# Fitting a nanobody to ribosomal protein uS9

The target was small ribosomal subunit protein uS9: MSDYIIKVGKRKTAIARAIIRKGSGKFLINGYPIELYPIEILREKMLEPIRILGDRSKEIDIDVNVHGGGNTGQADATRTAMAKAIIEYFKDSDLEAEIRAYDRSMLVNDVRRKMPKKPMGYGARAKRQKSYR

The starting binder was a nanobody (VHH): DVQLVESGGGLVQPGGSLRLSCAASGRTFSIYAMGWFRQAPGKEREFIGAIILSNGNLYYALSEKGRFTISRDNSKNTLYLQMNSLRPEDTAVYYCAAISIDRRTGEISEYWGQGTLVTVSS

Modelled complex:
């Protein structure tokens, strides 16, 4: 019986459940490696917690099951579930601080009425919607 | 609207080889990636490897390094898994899978074959 931690991320109707355990750097979404996810912007968003974690990502496996919502909601929920899982697994306050400094919304389950109405409300489009392709 | 059919499974002795095939049909132009998984009795489904069709990039699970090779017929919608030096631990149902994306809507769909049984025993 293996030890593991389960964390949940939510974005509107999308619910992502991340299972983290000791491993070798395998990161799955609904059974597929996240690296194979076809939408580049969403793929990169989901990988952000792994990139912040750096080389320690090779010590863990994360399996995410996500359902509900659309593609963007699922990617956001997945990112949140993974970030929470990594923080709980490593219990490293410097890691948590680095994640918050990168993007505080990564650790917050969706509460639509908490979304900024103006400056940050332009944010997803203004910060991440640009296709650098 | 993508159909996947695996073939080539069967009984093989330890140390033997098998080549599995996966034929894709239907809206195959929408396929972004194809890959192989397996599931042994009582175990979780395990990723073996995959290919991204647009650029030919290959991904292999570390546990299968060197024994299994994924290839594709460029003119056909057929994915192959060459398995060498087979061991009893390789006994499983082998599944072909595909990820497609509808370029008009952005919808992502996952498709799975019915699986083909590989038994490795002396």
């Amino acid at each position: 019986m293996s030890d593991y931690i389960i964390k949940v991320g939510k974005r509107k109707t999308a619910i992502a459940r991340a299972i983290i355990r000791k491993g070798s750097g395998k990161f799955l979404i609904n059974g597929y490696p996240i690296e194979l996810y076809p939408i580049e912007i969403l793929r990169e968003k989901m990988l952000e917690p792994i990139r912040i974690l750096g080389d320690r990502s090779k010590e863990i496996d994360i399996d995410v099951n996500v359902h509900g919502g659309g593609n963007t909601g699922q990617a956001d929920a997945t990112r949140t579930a993974m970030a929470k899982a990594i923080i709980e697994y490593f219990k490293d306050s410097d890691l948590e601080a680095e994640i918050r400094a990168y993007d505080r919304s990564m650790l917050v389950n969706d509460v639509r009425r908490k979304m900024p109405k103006k400056p940050m409300g332009y944010g997803a489009r203004a910060k991440r919607q640009k296709s650098y392709r | 609207d993508v159909q996947l059919v695996e073939s080539g499974g069967g009984l093989v002795q330890p140390g033997g080889s098998l080549r599995l095939s996966c034929a894709a049909s239907g809206r195959t132009f929408s396929i972004y990636a194809m890959g192989w998984f397996r599931q042994a009795p009582g175990k979780e489904r395990e990723f073996i490897g995959a290919i991204i069709l647009s650029n030919g990039n290959l991904y292999y699970a570390l546990s299968e390094k060197g024994r299994f090779t994924i290839s594709r017929d460029n003119s056909k919608n057929t994915l192959y898994l060459q398995m060498n030096s087979l061991r009893p631990e390789d006994t499983a149902v082998y599944y072909c899978a595909a990820i497609s994306i509808d370029r008009r809507t952005g919808e992502i769909s996952e498709y799975w074959g019915q699986g083909t049984l590989v038994t490795v025993s002396s």

Every structure and change in binding described here was predicted by computation, and none was observed in an experiment. Residues are numbered sequentially along each chain, without an antibody scheme.

The site centred on a largely hydrophobic stretch of the target: Y32, P33, Y37, P38 and I39 in loops, and L36 in a helix. The nanobody's CDR1 met P38, its CDR2 gathered around L36, and its CDR3 reached across target Y32, Y37, P38 and I39 to N71. From the framework, F37 and F47 lay against target Y32 and P33, while E44 formed a salt bridge with target R21.

Each variant was built on the best design so far, its parent, and ranked against it.

## 1. I108R

The CDR3 edit I108R ranked lower, so the starting design remained the parent. The isoleucine had nestled against target Y37, P38, I39 and N71, whereas the variant could not be placed reliably on the target. A long, charged side chain probably suited this mostly nonpolar patch poorly.

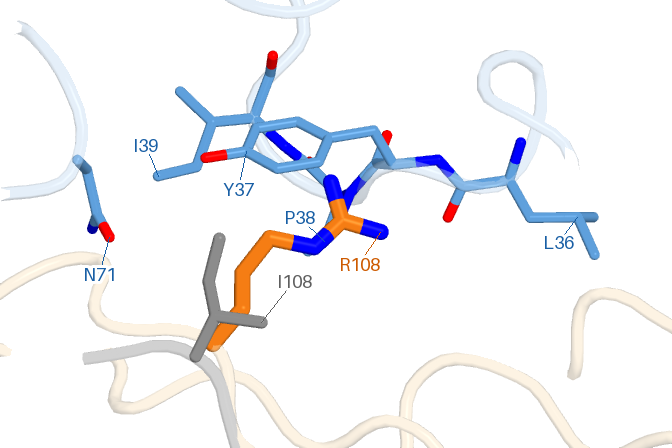
I108R laid onto the parent's pose, with the old side chain in gray, the new one in orange, and target residues including Y37, P38 and I39 in blue. The close-ups each come from a single predicted structure, whose polar contacts are dashed; a bond that most other predictions lack is treated as absent in the text.

## 2. Y32W

Y32W, in the binder's CDR1, ranked higher and was carried forward. The tyrosine had rested on target P38. Tryptophan kept that contact and added a hydrogen bond to the backbone of target L36. Its indole offers both a broad face for proline and an NH donor, which may explain the gain.

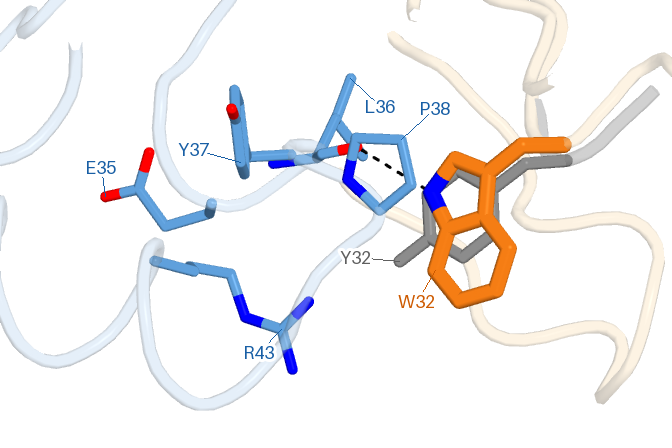
Y32W beside target L36, Y37, P38 and R43.

## 3. W32N

W32N ranked far lower and was dropped. Where tryptophan had engaged target L36 and P38, asparagine gave no dependable binding arrangement. It can donate hydrogen bonds too, but probably lacked the reach and flat surface to cover the proline.

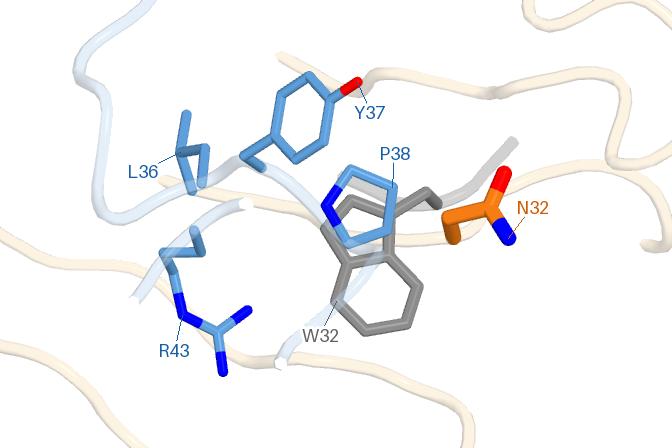
W32N with target L36, Y37, P38 and R43.

## 4. A50V/E110F

The pair A50V/E110F ranked far lower, leaving the parent in place. Binder A50 in CDR2 had touched target L36, and E110 in CDR3 had lain against target Y32. The variant's position on the target was uncertain. Valine may have crowded a tight space, or phenylalanine may have been too bulky, but neither was tested alone.

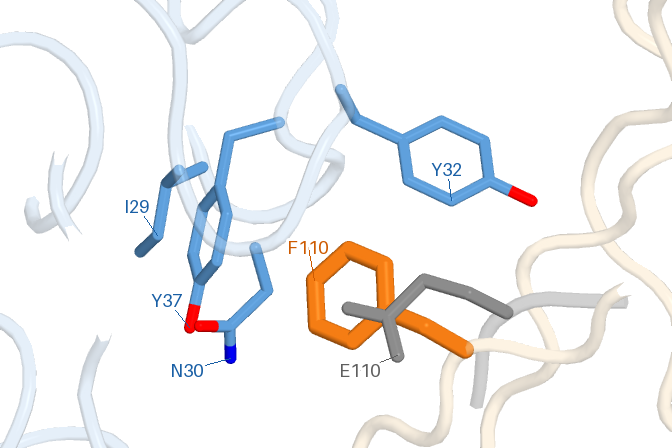
E110F near target I29, N30, Y32 and Y37.

## 5. I101L/E110Q

With I101L/E110Q, both in CDR3, the design ranked higher and became the parent. Leucine kept the isoleucine's contact with target I39 and also reached P38. Glutamine stayed against target Y32 and gained a hydrogen bond to the backbone of N30, plausibly because its amide can donate one where a charged glutamate cannot. Either edit, or both, could have helped.

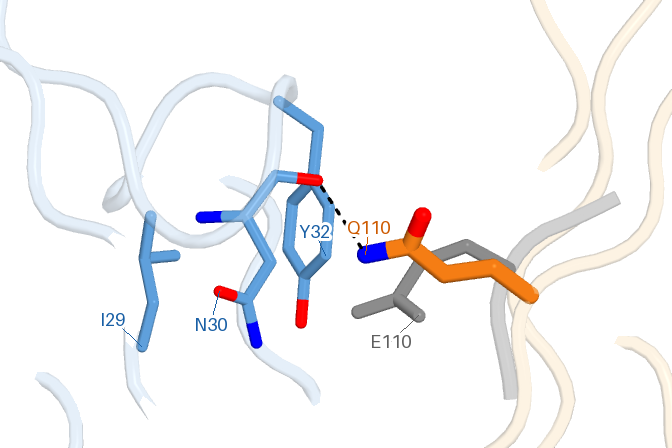
E110Q alongside target I29, N30 and Y32.

## 6. L101Y/G106V

L101Y/G106V ranked about level with the parent and was not kept. Tyrosine covered target P38 and I39, as leucine had. Binder position 106, also in CDR3, bonded to target N71 through its backbone both before and after. The unchanged contacts fitted the unchanged rank.

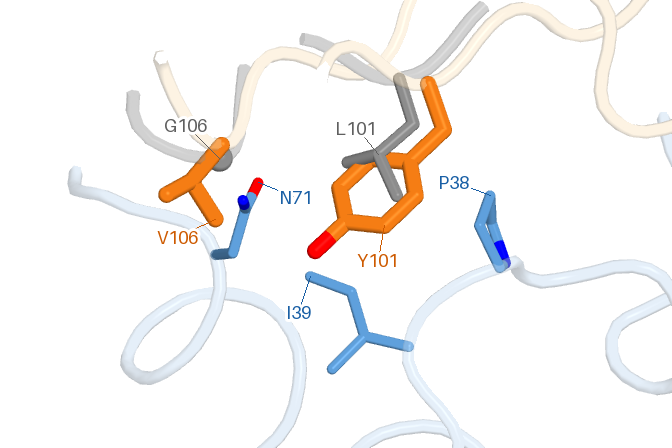
L101Y/G106V with target P38, I39 and N71.

## 7. I108L/Q110I

I108L/Q110I ranked far lower and was set aside. The parent's I108 had fitted against target Y37, P38, I39 and N71, and its Q110 had bonded to N30, but no trustworthy complex emerged for the variant. Leucine branches differently from isoleucine, and an isoleucine side chain at 110 cannot hydrogen bond, so shape, polarity or both may have mattered.

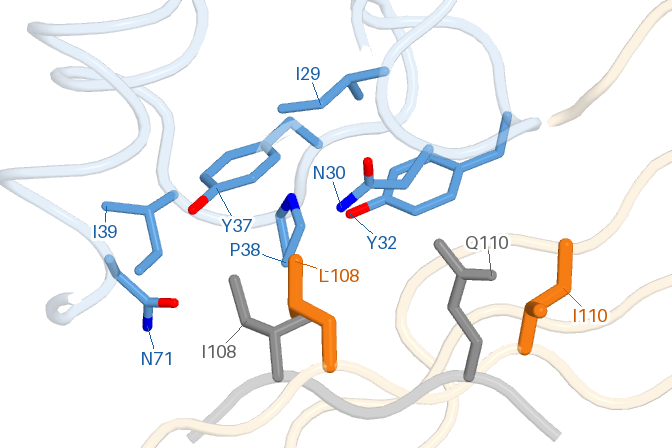
I108L/Q110I among target N30, Y32, Y37, P38 and I39.

## 8. W32Y

The reversal W32Y ranked about the same, and tryptophan stayed. Tyrosine gave up the bond to the backbone of target L36, but touched L36 and P38 and hydrogen bonded to R43. The L36 and R43 contacts were absent from the starting design and may have compensated here. Tryptophan's earlier advantage therefore seemed to depend on the surrounding sequence.

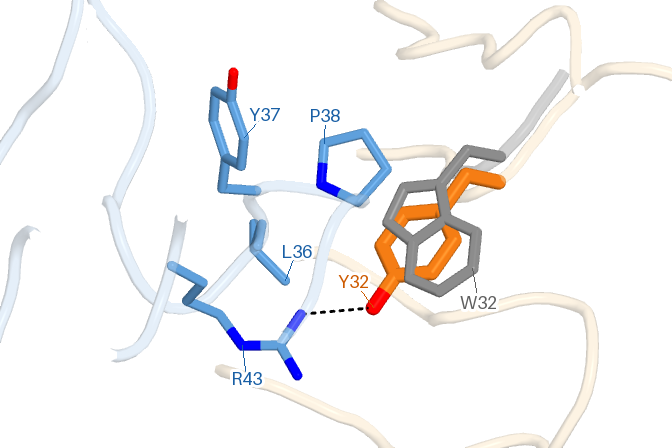
W32Y next to target L36, P38 and R43.

## 9. I99L/Q110E

I99L/Q110E ranked lower, so neither edit was retained. At binder position 99 in CDR3, leucine touched target Y32 and P38 just as isoleucine had. Glutamate at 110 remained against target Y32 but lost the bond to the N30 backbone. That loss is a plausible cause, though a subtler misfit of the leucine cannot be excluded.

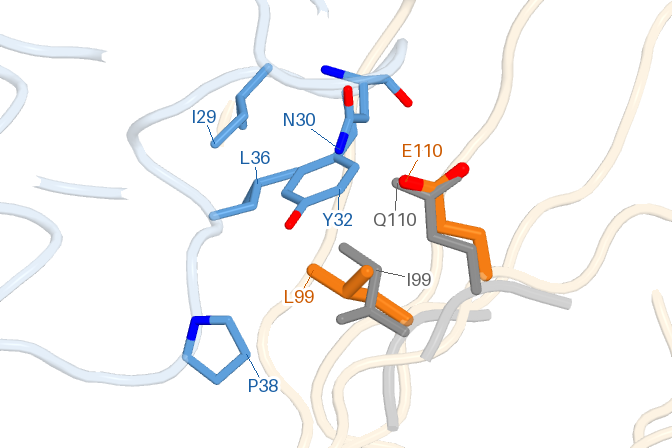
I99L/Q110E with target N30, Y32 and P38.

## 10. F29S/G106L

F29S/G106L ranked higher, and both edits passed into the new parent. Binder position 29 in CDR1 made no lasting contact with the target as either residue. Leucine at 106 kept glycine's backbone hydrogen bond to target N71. The contacts did not explain the gain, and neither edit can be credited alone.

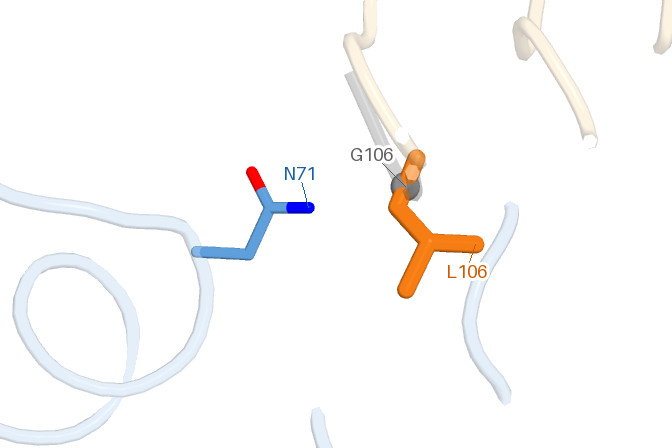
G106L beside target N71.

## 11. L101V/I108N

The variant L101V/I108N ranked far lower and was discarded. In this parent, L101 lay against target P38, and I108 against Y37, P38 and I39. The edited nanobody found no convincing placement. Shortening one side chain and making the other polar probably left too little hydrophobic surface around the proline.

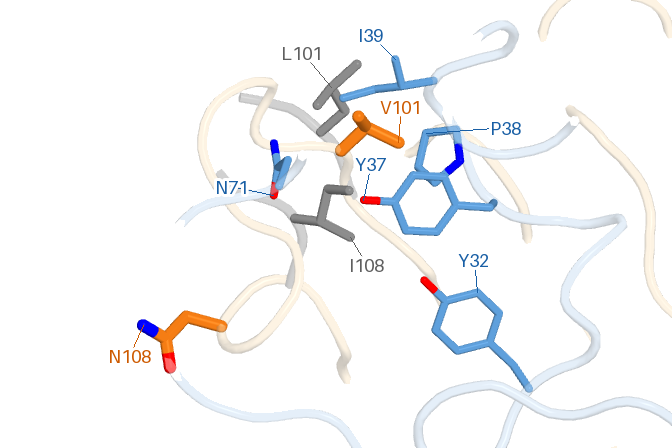
L101V/I108N laid onto the parent's pose, near target Y37, P38 and I39.

## 12. W32E/I108M

W32E/I108M ranked far lower, and the parent stood. Binder W32 and I108 had both touched target P38, and the modelled complex was unreliable once they were replaced. Glutamate put a charge in place of an aromatic ring, while methionine traded a compact branch for a flexible chain. Either could have spoiled the fit.

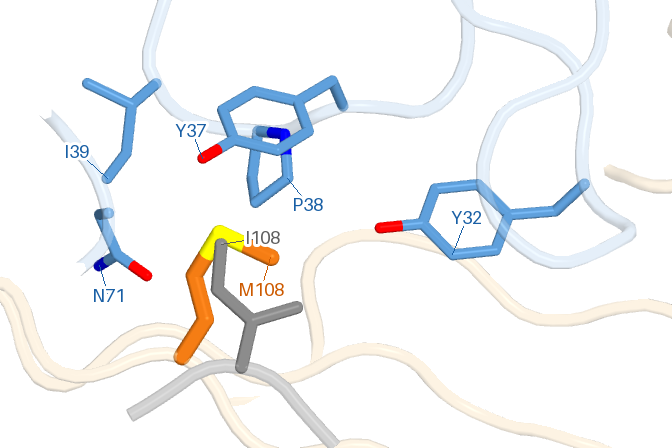
I108M with target Y37, P38, I39 and N71.

## 13. I52L/Y59W

In CDR2, I52L/Y59W ranked far lower and was not adopted. Both original residues had pressed against target L36. Leucine at 52 now only grazed it, while tryptophan at 59 touched both E35 and L36. A looser fit around L36 may have been responsible, as may the bulk of the larger ring.

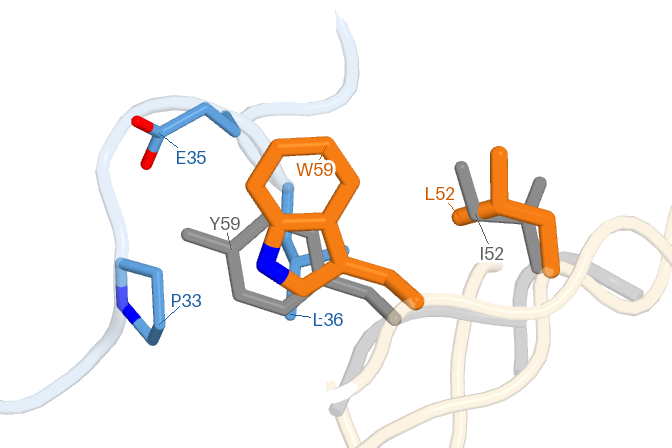
I52L/Y59W around target P33, E35 and L36.

## 14. Y59K/I108T

Y59K/I108T ranked far lower than the parent, which was kept. Lysine formed a salt bridge with target E35 but lost the tyrosine's contact with L36. Threonine still met target P38 but no longer reached Y37 or I39. The new charge pair apparently could not repay the lost hydrophobic contact.

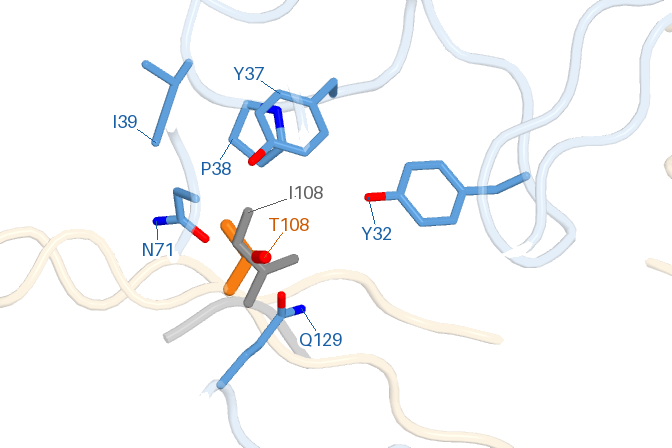
I108T near target Y37, P38 and I39.

## 15. W32V/L106A

W32V/L106A ranked far lower and was left behind. Valine touched target P38 but lost the hydrogen bond to L36, while alanine preserved the backbone bond to N71. Elsewhere, binder I52 came away from target L36, and binder L101 from P38. A small residue at 32 may have unsettled the wider interface, though L106A could have contributed.

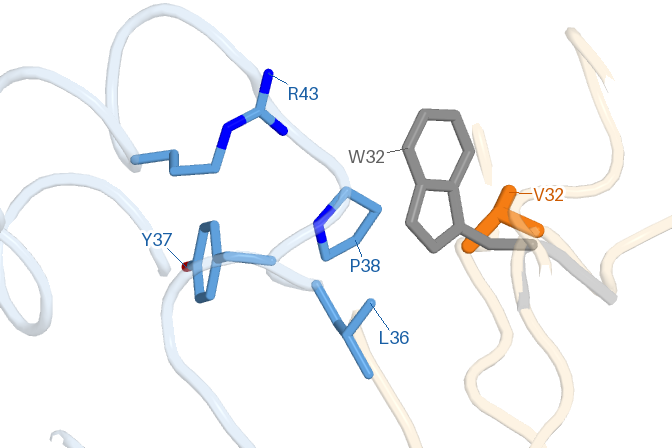
W32V with target L36, Y37, P38 and R43.

## The resulting design

The best design was variant 10, carrying F29S/Y32W/I101L/G106L/E110Q. It ranked far higher than the start, and its interface was predicted with moderate confidence.

Its sequence was: DVQLVESGGGLVQPGGSLRLSCAASGRTSSIWAMGWFRQAPGKEREFIGAIILSNGNLYYALSEKGRFTISRDNSKNTLYLQMNSLRPEDTAVYYCAAISLDRRTLEISQYWGQGTLVTVSS

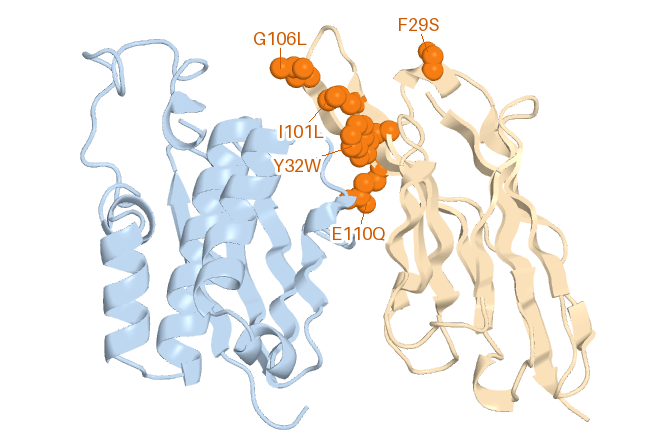
The whole final complex, with the target in pale blue, the binder in pale orange and side chains that differ from the start as orange spheres.

## What this target wants

The predictions favored close hydrophobic cover over target L36, Y37, P38 and I39. On the binder, that meant an aromatic residue at 32, either tryptophan or, in a suitable background, tyrosine. It also meant isoleucine at 108: every variant that replaced it ranked lower, although only arginine was tried alone. The best design surrounded target L36 with F47, A50, I52 and Y59, and brought I99 and L101 to P38.

Among polar contacts, the favored designs had glutamine at 110, bonded to the backbone of target N30, though that edit was never isolated. Binder E44 kept its salt bridge to target R21. Position 106 held target N71 through its backbone and did so with several different side chains.

The predictions argued against small or charged residues at 32 and polar ones at 108. From paired edits, they also cautioned against reshaping the CDR2 residues around target L36, or trading hydrophobic contact for a salt bridge.